# A nanobody against an archaeal ArsR-type protein

A tryptophan projects from one helix of the target, an archaeal HTH arsR-type domain-containing protein, offering a broad ring for a binder to lean on. The surrounding site combines acidic and nonpolar helical residues with a tyrosine-rich loop.

Target sequence: MDQESIFIEVFGNNPVMKVLDFLITYQSYDYPLTEIAKNSEVSYSTLQTFWNNLEKNKIVIKTRRIGKSDMYKLNTTNPAVKQLIKLDWNLIKGTELESAI

Starting nanobody: QVQLVESGGGVVQPGRSLRLSCAASGFTLRYPIMGWYRQAPGKQRELVASINIRDGKINYADSVKGRFTISRDNSKNTMYLQMNSLKPEDTAVYYCAKARYDSPDEELNYWGQGTQVTVSS

Modelled complex:
């Protein structure tokens, strides 16, 4: 799309970054993997190639199970995740400061 | 400059409707979440409805589901809250907000000045 998030603009339009951008955006809710893939515009099979790595490193957490689906969200208690969010925020603020020269 | 201006508040009888408007200017898609919040006297501000203009996802508070509808007019950069079947407990100052994240950290939101809605017999 034309005016993408600064996160995608800087780090690239690739599956891992699209999933992270979605998770950073929607911190208040948990989602099953099918919804994470759909909303990130990433195939479910592609998501599965890297999801375990994100979970292993505690970037994402399983919150609960609903029926047959495990639910996940961004692990905002992880200091690395906090810095990732801060980086995204600083990138946004940087674009605003650049126009002030 | 980023600006949000609410309008459409007023005093109405229970069961009636109001439509709130929020005109936004100076915003980019980097702040894709638009929302309506409300705050009654002595209470915490609460989310009423939100829409992400990038992907179209909409959320409602349980207390307003089926009665309130959030919508957007892309050509006017304006967000609306249609409030039907109003109840006395809907009485509050209504604020529009724009944000990057759906996060409880309200410091990262841009806020309008608010518009008063009063529902009384």
């Amino acid at each position: 799309m034309d005016q993408e998030s600064i996160f995608i603009e800087v780090f690239g339009n690739n599956p891992v970054m699209k999933v992270l951008d979605f998770l950073i955006t929607y911190q208040s809710y948990d989602y099953p993997l099918t919804e994470i893939a759909k909303n990130s515009e990433v195939s479910y099979s592609t998501l599965q190639t890297f999801w375990n790595n994100l979970e292993k490193n505690k970037i994402v957490i399983k919150t609960r199970r609903i029926g047959k689906s495990d639910m996940y969200k961004l692990n905002t208690t992880n200091p690395a995740v906090k810095q990732l969010i801060k980086l995204d925020w600083n990138l946004i603020k940087g674009t605003e400061l650049e126009s002030a020269i | 400059q980023v600006q949000l201006v609410e309008s459409g508040g007023g005093v109405v009888q229970p069961g009636r409707s109001l439509r709130l408007s929020c005109a936004a200017s100076g915003f980019t898609l980097r702040y894709p979440i638009m929302g309506w919040y409300r705050q009654a006297p002595g209470k915490q501000r609460e989310l009423v409805a939100s829409i992400n203009i990038r992907d179209g996802k909409i959320n409602y508070a349980d207390s307003v589901k089926g009665r309130f509808t959030i919508s957007r007019d892309n050509s006017k950069n304006t967000m609306y809250l249609q409030m039907n079947s109003l109840k006395p407990e809907d009485t509050a100052v209504y604020y529009c907000a724009k944000a990057r994240y759906d996060s409880p950290d309200e410091e990262l939101n841009y806020w309008g000045q608010g518009t008063q809605v009063t529902v009384s017999s």

All structures here are computed, so every effect on binding is a prediction rather than a measurement. Each variant is made from, and compared with, the current lead, meaning the best design so far.

## CDR3 against the target's loop and acidic helices

The first variant carries D102L. In the starting binder, Asp102 forms a main-chain hydrogen bond with the target's Thr25, rests against Tyr26, Ser28 and Tyr29, and hydrogen-bonds to the backbone of Gln27 and Ser28. Modeling suggests that, upon this substitution, the binder loses much of its affinity. No reliable bound arrangement emerges. In this setting the carboxylate probably helps hold the target loop, through bonds that a leucine side chain cannot make.

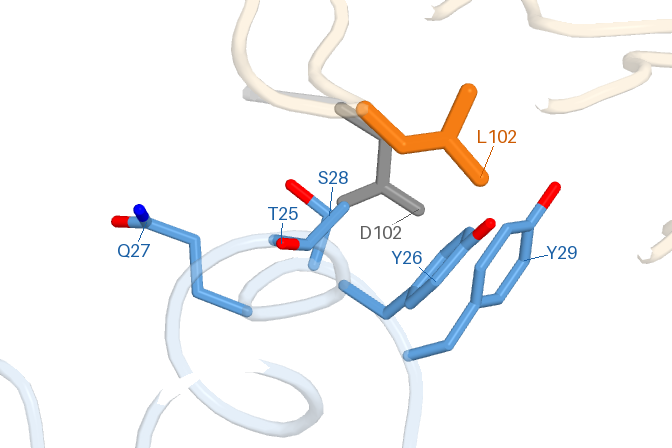
D102L beside the target's Thr25 to Tyr29, with the old side chain in gray, the new one in orange and target residues in blue. Each close-up shows one of several predicted models, with close polar atoms joined by dashes; the discussion ignores those that don't recur across predictions.

N52L + Y101F alters the binder's Asn52, which hydrogen-bonds to target Tyr26, and its Tyr101, which lies against target Ile24 and Asp88 and hydrogen-bonds to the latter. Once the pair is introduced, the predicted interaction weakens greatly, and the binder cannot be placed with confidence. Both substitutions remove a hydrogen-bonding group, so either could be responsible.

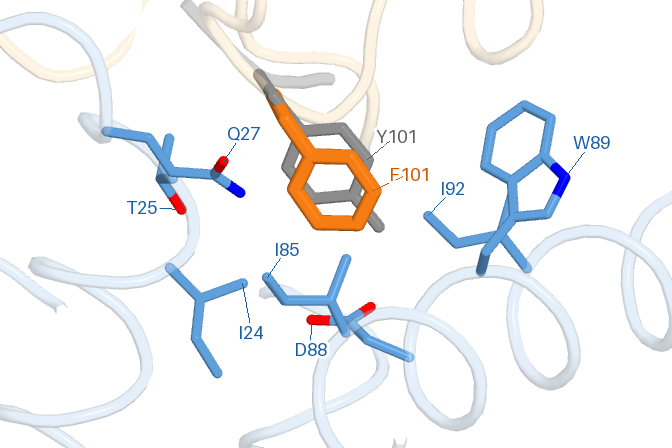
Y101F among target residues including Ile24, Asp88 and Trp89.

I33V + R100E shortens Ile33, which only grazes target Thr25, and reverses the charge of Arg100. This binder arginine forms salt bridges with the target's Asp21 and Asp88, hydrogen-bonds to Thr25 and leans on Ile92. With both substitutions in place, modeled binding is far weaker than for the current lead. The new contacts are uncertain, but a glutamate between aspartates would probably be repelled.

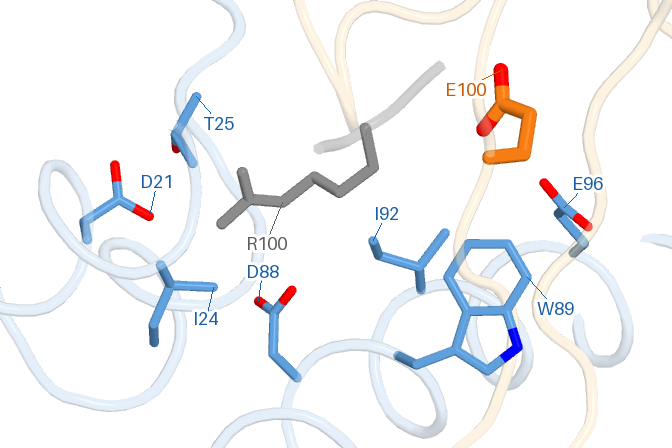
R100E, laid onto the earlier design's pose, near target Asp21, Thr25 and Asp88.

R54A + R100E combines the same reversal with the trimming of Arg54, a CDR2 residue that touches target Ser5. With this pair, the binder is predicted to bind much less tightly, and it finds no convincing position. The recurrence with a different partner points toward Glu100, although no variant tests it alone.

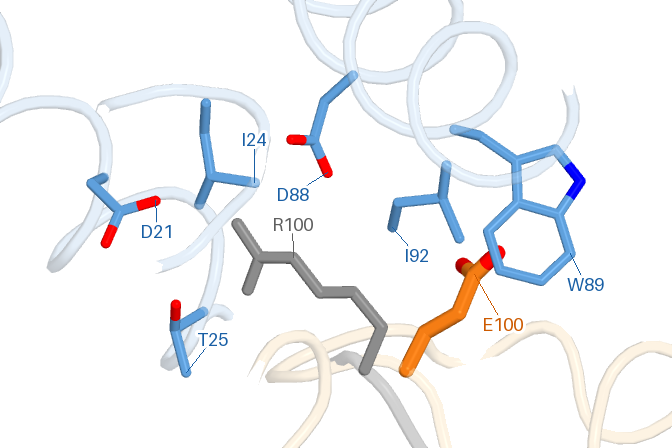
R100E superimposed on the earlier design's pose, with target Asp21, Asp88 and Ile92.

R30I + Y101F replaces the binder's Arg30, which contacts target Ile6 and pairs with Glu9, and again removes the hydroxyl directed at target Asp88. Predicted binding after these substitutions is sharply reduced, with no dependable complex to inspect. Suspicion falls on the hydroxyl, missing from both Phe101 variants, but the change at position 30 may contribute. The starting design remains the current lead.

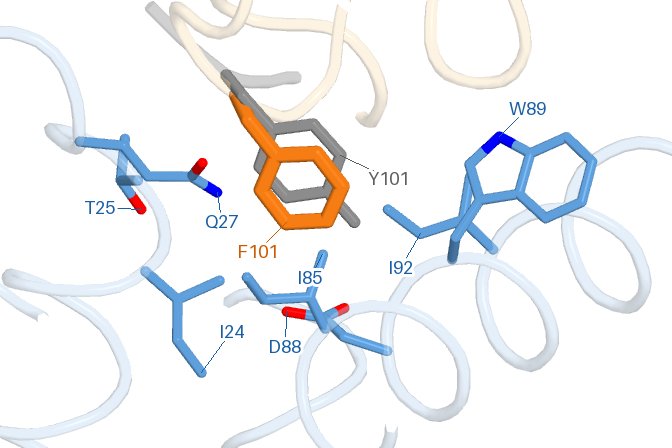
Y101F with the target's Ile24, Ile85, Asp88 and Trp89.

## CDR1, CDR2 and the arginine of CDR3

R30H + K57L changes Arg30, the partner of target Ile6 and Glu9, together with the binder's Lys57, which lies against target Tyr26. Binding rises, according to the model, and this variant becomes the current lead. His30 meets a different part of the target, touching Ile92 and Thr95 and hydrogen-bonding to the threonine, while Leu57 keeps the Tyr26 contact. Elsewhere, binder Arg54 reaches target Asp2, and the backbone of binder Ala61 bonds to target Tyr29. Histidine may fit the helix well, and leucine may suit an aromatic neighbor better than lysine does, but their shares cannot be separated.

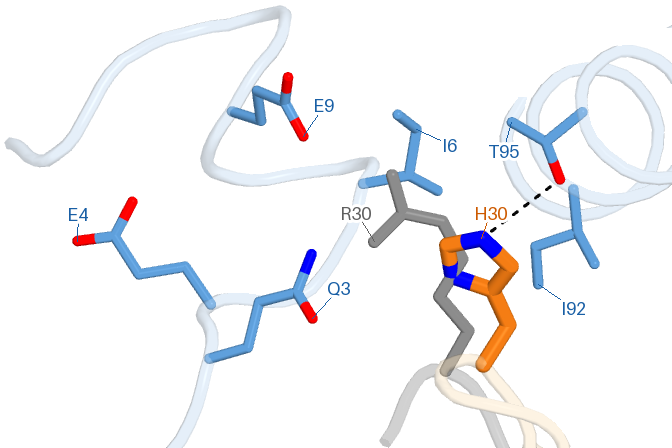
R30H with the target's Ile6, Glu9, Ile92 and Thr95.

I53M exchanges a CDR2 isoleucine that merely brushes target Asp2. Modeling suggests that the binder loses affinity. Met53 makes no lasting contact, and the binder's Leu47 and Ala61 both let go of target Tyr29. The contacts at position 53 do not explain this result; perhaps the branched isoleucine supports the shape of CDR2.

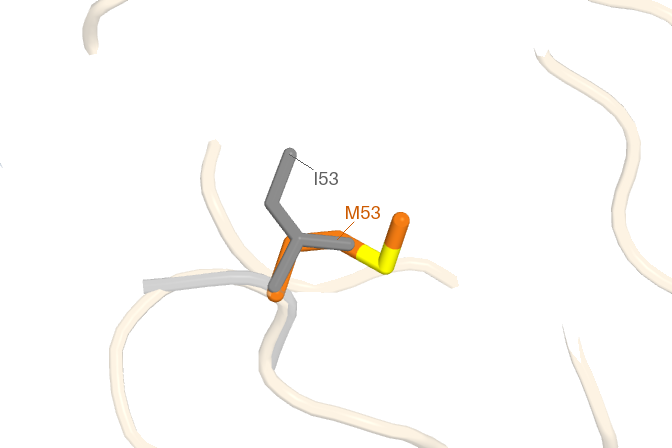
I53M, with no target residue close enough to be drawn.

Y31K + I33K puts lysines into CDR1. The binder's Tyr31 lies against target Trp89, Ile92 and Glu96 and hydrogen-bonds to the glutamate, while its Ile33 rests on target Thr25. Once the lysines are introduced, the computed interaction weakens severely, leaving no trustworthy pose. Although the site has acidic residues, these positions probably need to cover nonpolar surface, where burying a charge is costly.

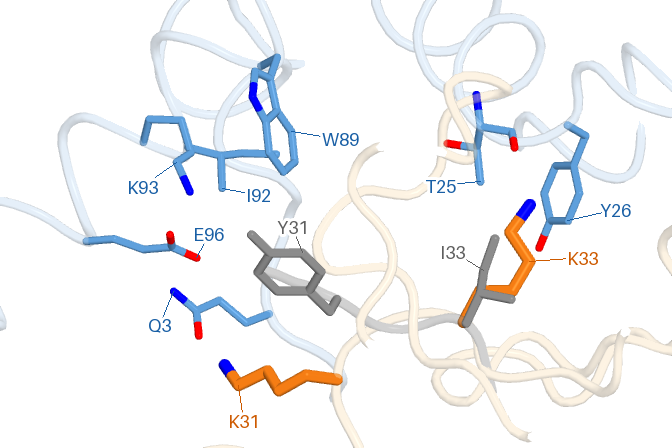
Y31K + I33K, laid onto the earlier design's pose, near target Thr25, Trp89, Ile92 and Glu96.

R54N + R100D replaces Arg54, now touching the target's Asp2 and Ser5 and bonding to the backbone of Gln3, and Arg100, the partner of target Asp21 and Asp88. With these substitutions, the modeled binder appears to bind far less tightly, and its placement is unresolved. Like glutamate, Asp100 would bring negative charge to an already negative patch, though the loss of Arg54 may also count.

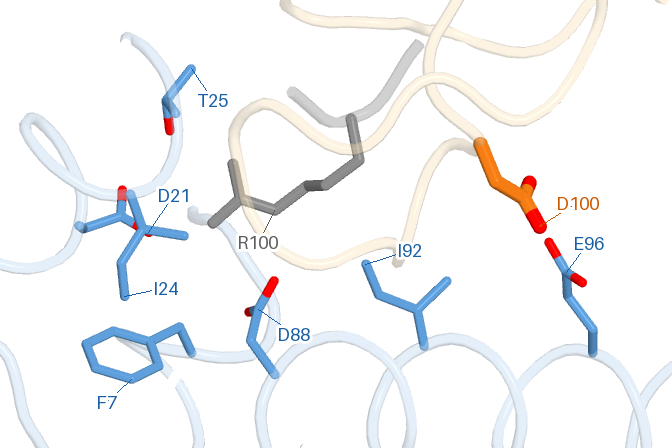
R100D superimposed on the earlier design's pose, beside target Asp21, Thr25 and Asp88.

H30T + R100K keeps a positive charge where Arg100 bridges the target aspartates, and replaces the histidine that meets target Ile92 and Thr95. Expected binding after this pair is greatly reduced, and no well-defined complex results. Lysine may lack the reach and hydrogen-bonding geometry of arginine's flat guanidinium group, but Thr30 could also explain the loss.

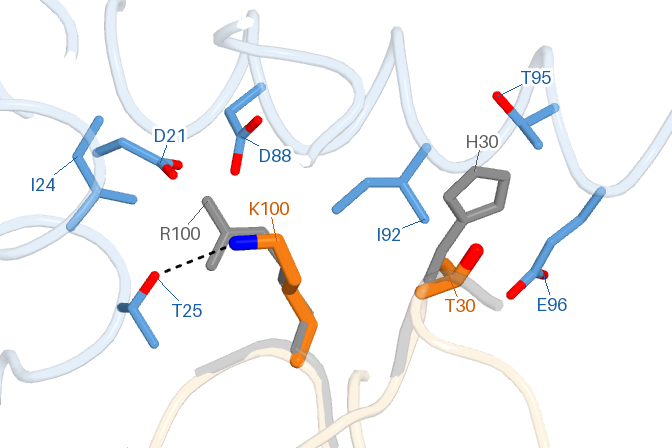
H30T + R100K with the target's Asp21, Asp88, Ile92 and Thr95.

## The aromatic patch around the target's Tyr26

L29S + D55I changes the binder's Leu29, in glancing contact with target Gln3, and its Asp55, which hydrogen-bonds to target Tyr26. Binding rises in the model, and both substitutions are carried forward. Ser29 touches and hydrogen-bonds to Gln3, while Ile55 settles against target Phe22 and Asn39. Binder His30 gains contact with target Ile6, and binder Ile33 with Tyr26, although Leu47 and Ala61 of the binder release target Tyr29. Covering Phe22 with a nonpolar group is a plausible benefit, as is the serine's bond, but neither is tested separately.

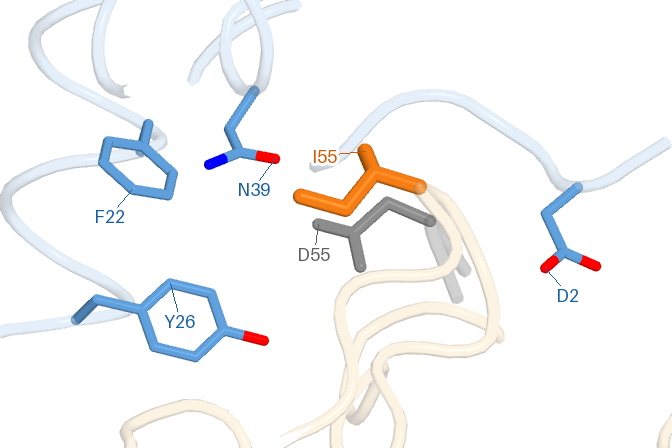
D55I beside the target's Phe22, Tyr26 and Asn39.

D102L is now applied to this lead, in which Asp102 bonds to the target's Thr25, Gln27 and Ser28 and lies against Tyr26. Modeling suggests that the binder gains affinity, and the variant becomes the current lead. Leu102 rests on target Tyr26 and Tyr29, while its main chain pairs with the backbone of Thr25, Gln27 and Ser28. The binder's Leu57, Tyr101 and Ser103 gain contacts with target Phe22, Ile85 and Gln27, respectively. Its Ser29 loses the bond to Gln3, and its His30 and Asn52 no longer press against target Ile6 and Tyr26.

The same substitution is strongly disfavored in the starting design, so its value depends on the intervening changes at binder positions 29, 30, 55 and 57. Possibly Ile55 and Leu57 seat the binder so that main-chain bonds suffice to hold the loop, freeing the side chain to cover the tyrosines.

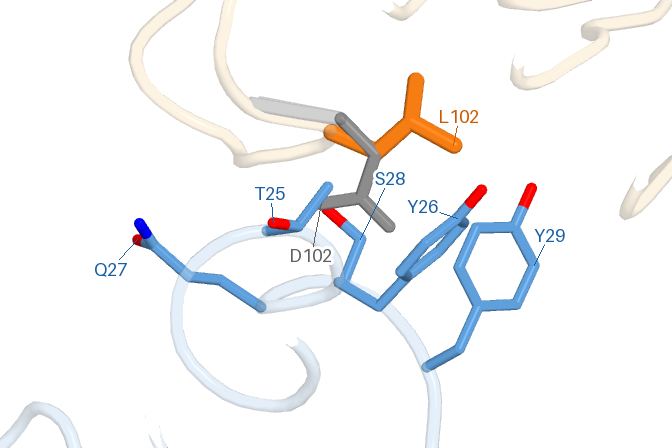
D102L along the target's Thr25, Tyr26, Gln27, Ser28 and Tyr29.

## The helical face and its rim

H30M + R100F puts nonpolar side chains in place of His30, bonded to target Thr95, and Arg100, paired with target Asp21 and Asp88. Once they are introduced, the predicted interaction weakens greatly. Met30 only skims the target's Gln3, Ile6 and Thr95, and Phe100 lies against its Trp89, Ile92 and Glu96. Binder Tyr31 loses its contact with the tryptophan. The lost bonds probably outweigh the gains, which include a salt bridge from binder Arg54 to target Glu41.

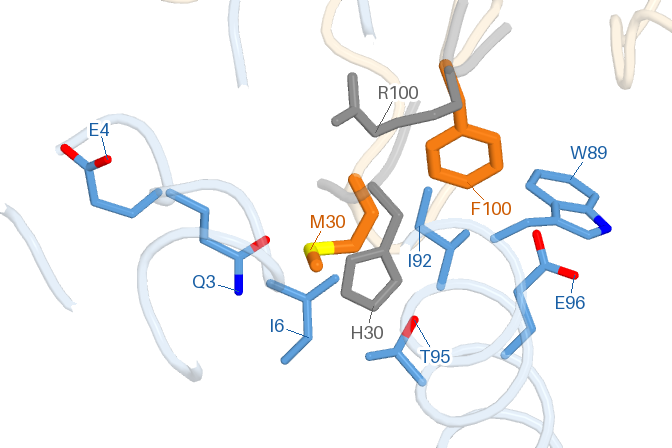
H30M + R100F with the target's Ile6, Trp89, Ile92, Thr95 and Glu96.

S29F + R100L replaces Ser29, now without a steady target partner, and the same bridging arginine. With the pair in place, computed binding is weaker than for the current lead. Phe29 touches target Gln3, and Leu100 lies on target Trp89 and Ile92. The binder loses His30's bond to Thr95, Tyr31's contact with Trp89 and Asn59's with target Tyr29. Again, nonpolar contact seems an inadequate exchange for the salt bridges.

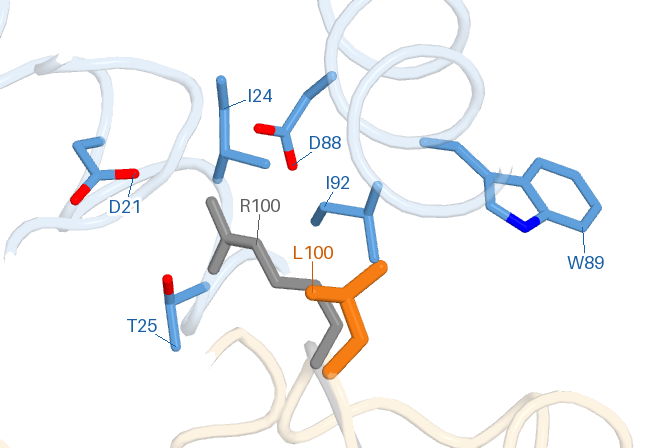
R100L near the target's Asp21, Asp88, Trp89 and Ile92.

Y101T changes only the binder's Tyr101, which now fits against target Ile24, Asp88 and Trp89 and hydrogen-bonds to Asp88 and the backbone of Ile85 and Trp89. With threonine, the binder is predicted to bind less tightly. Thr101 reaches only target Ile24 and Thr25, and binder Leu57 and Asn59 lose target Phe22 and Tyr29. Threonine retains a hydroxyl but is probably too short to deliver it to the helix bearing Asp88.

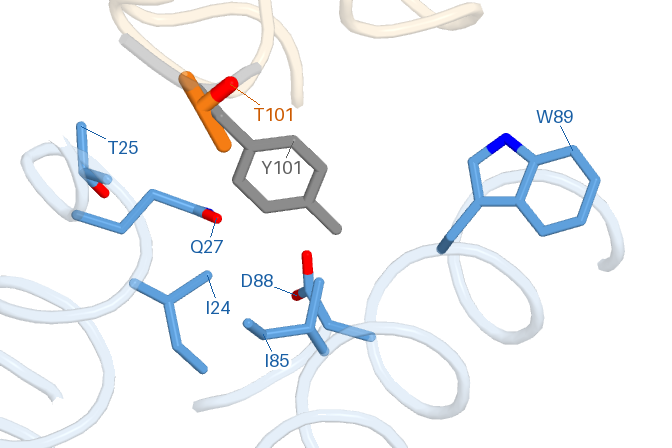
Y101T with the target's Ile24, Thr25, Ile85, Asp88 and Trp89.

S29R + L57I lengthens the unengaged Ser29 and shifts the branch of Leu57, which touches target Phe22, Tyr26 and Asn39. With both in place, predicted binding is about the same as for the current lead, which is retained. Arg29 bonds to the target's Gln3 and the backbone of Glu4 and forms a salt bridge with Glu9. Ile57 keeps Tyr26 and Asn39 but gives up Phe22. The effects may cancel, or polar contacts at the rim may add little because water competes for them.

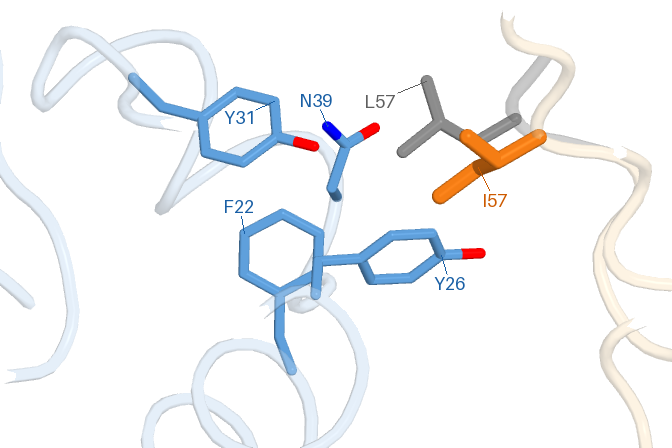
L57I beside the target's Phe22, Tyr26, Tyr31 and Asn39.

## What the target asks of a binder

The best design overall carries L29S + R30H + D55I + K57L + D102L. It is predicted to bind far better than the starting nanobody, with a confidently modeled interface.

Its sequence: QVQLVESGGGVVQPGRSLRLSCAASGFTSHYPIMGWYRQAPGKQRELVASINIRIGLINYADSVKGRFTISRDNSKNTMYLQMNSLKPEDTAVYYCAKARYLSPDEELNYWGQGTQVTVSS

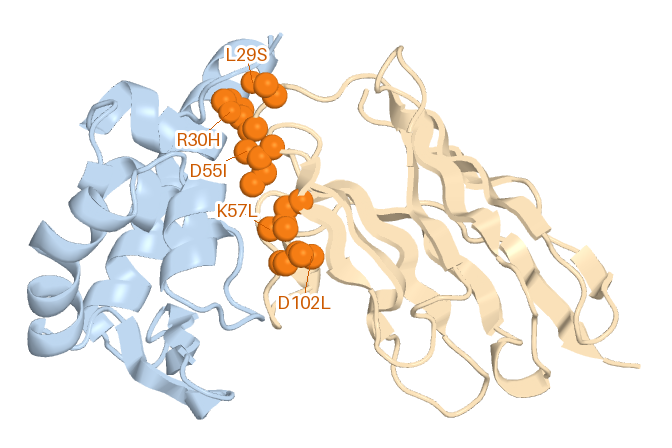
The whole final complex, with the target in pale blue, the binder in pale orange and the side chains that differ from the start as orange spheres.

The predictions favor a polar center in CDR3: arginine at binder position 100 to bridge target Asp21 and Asp88, and tyrosine at 101 to span from target Ile24 to Asp88. Position 102 holds the target loop, with aspartate preferred in the starting design and leucine once the CDR1 and CDR2 substitutions are present.

Around that center, they favor aliphatic residues at binder positions 55 and 57 over the target's Phe22 and Tyr26 patch, together with Ser29 and His30, although these are only assessed in pairs. They also favor keeping the binder's Tyr31 against target Trp89, and its isoleucines at 33 and 53. They weigh against acidic or nonpolar residues at 100, and possibly even lysine, as well as against removing the ring or hydroxyl at 101 and placing lysines at both 31 and 33.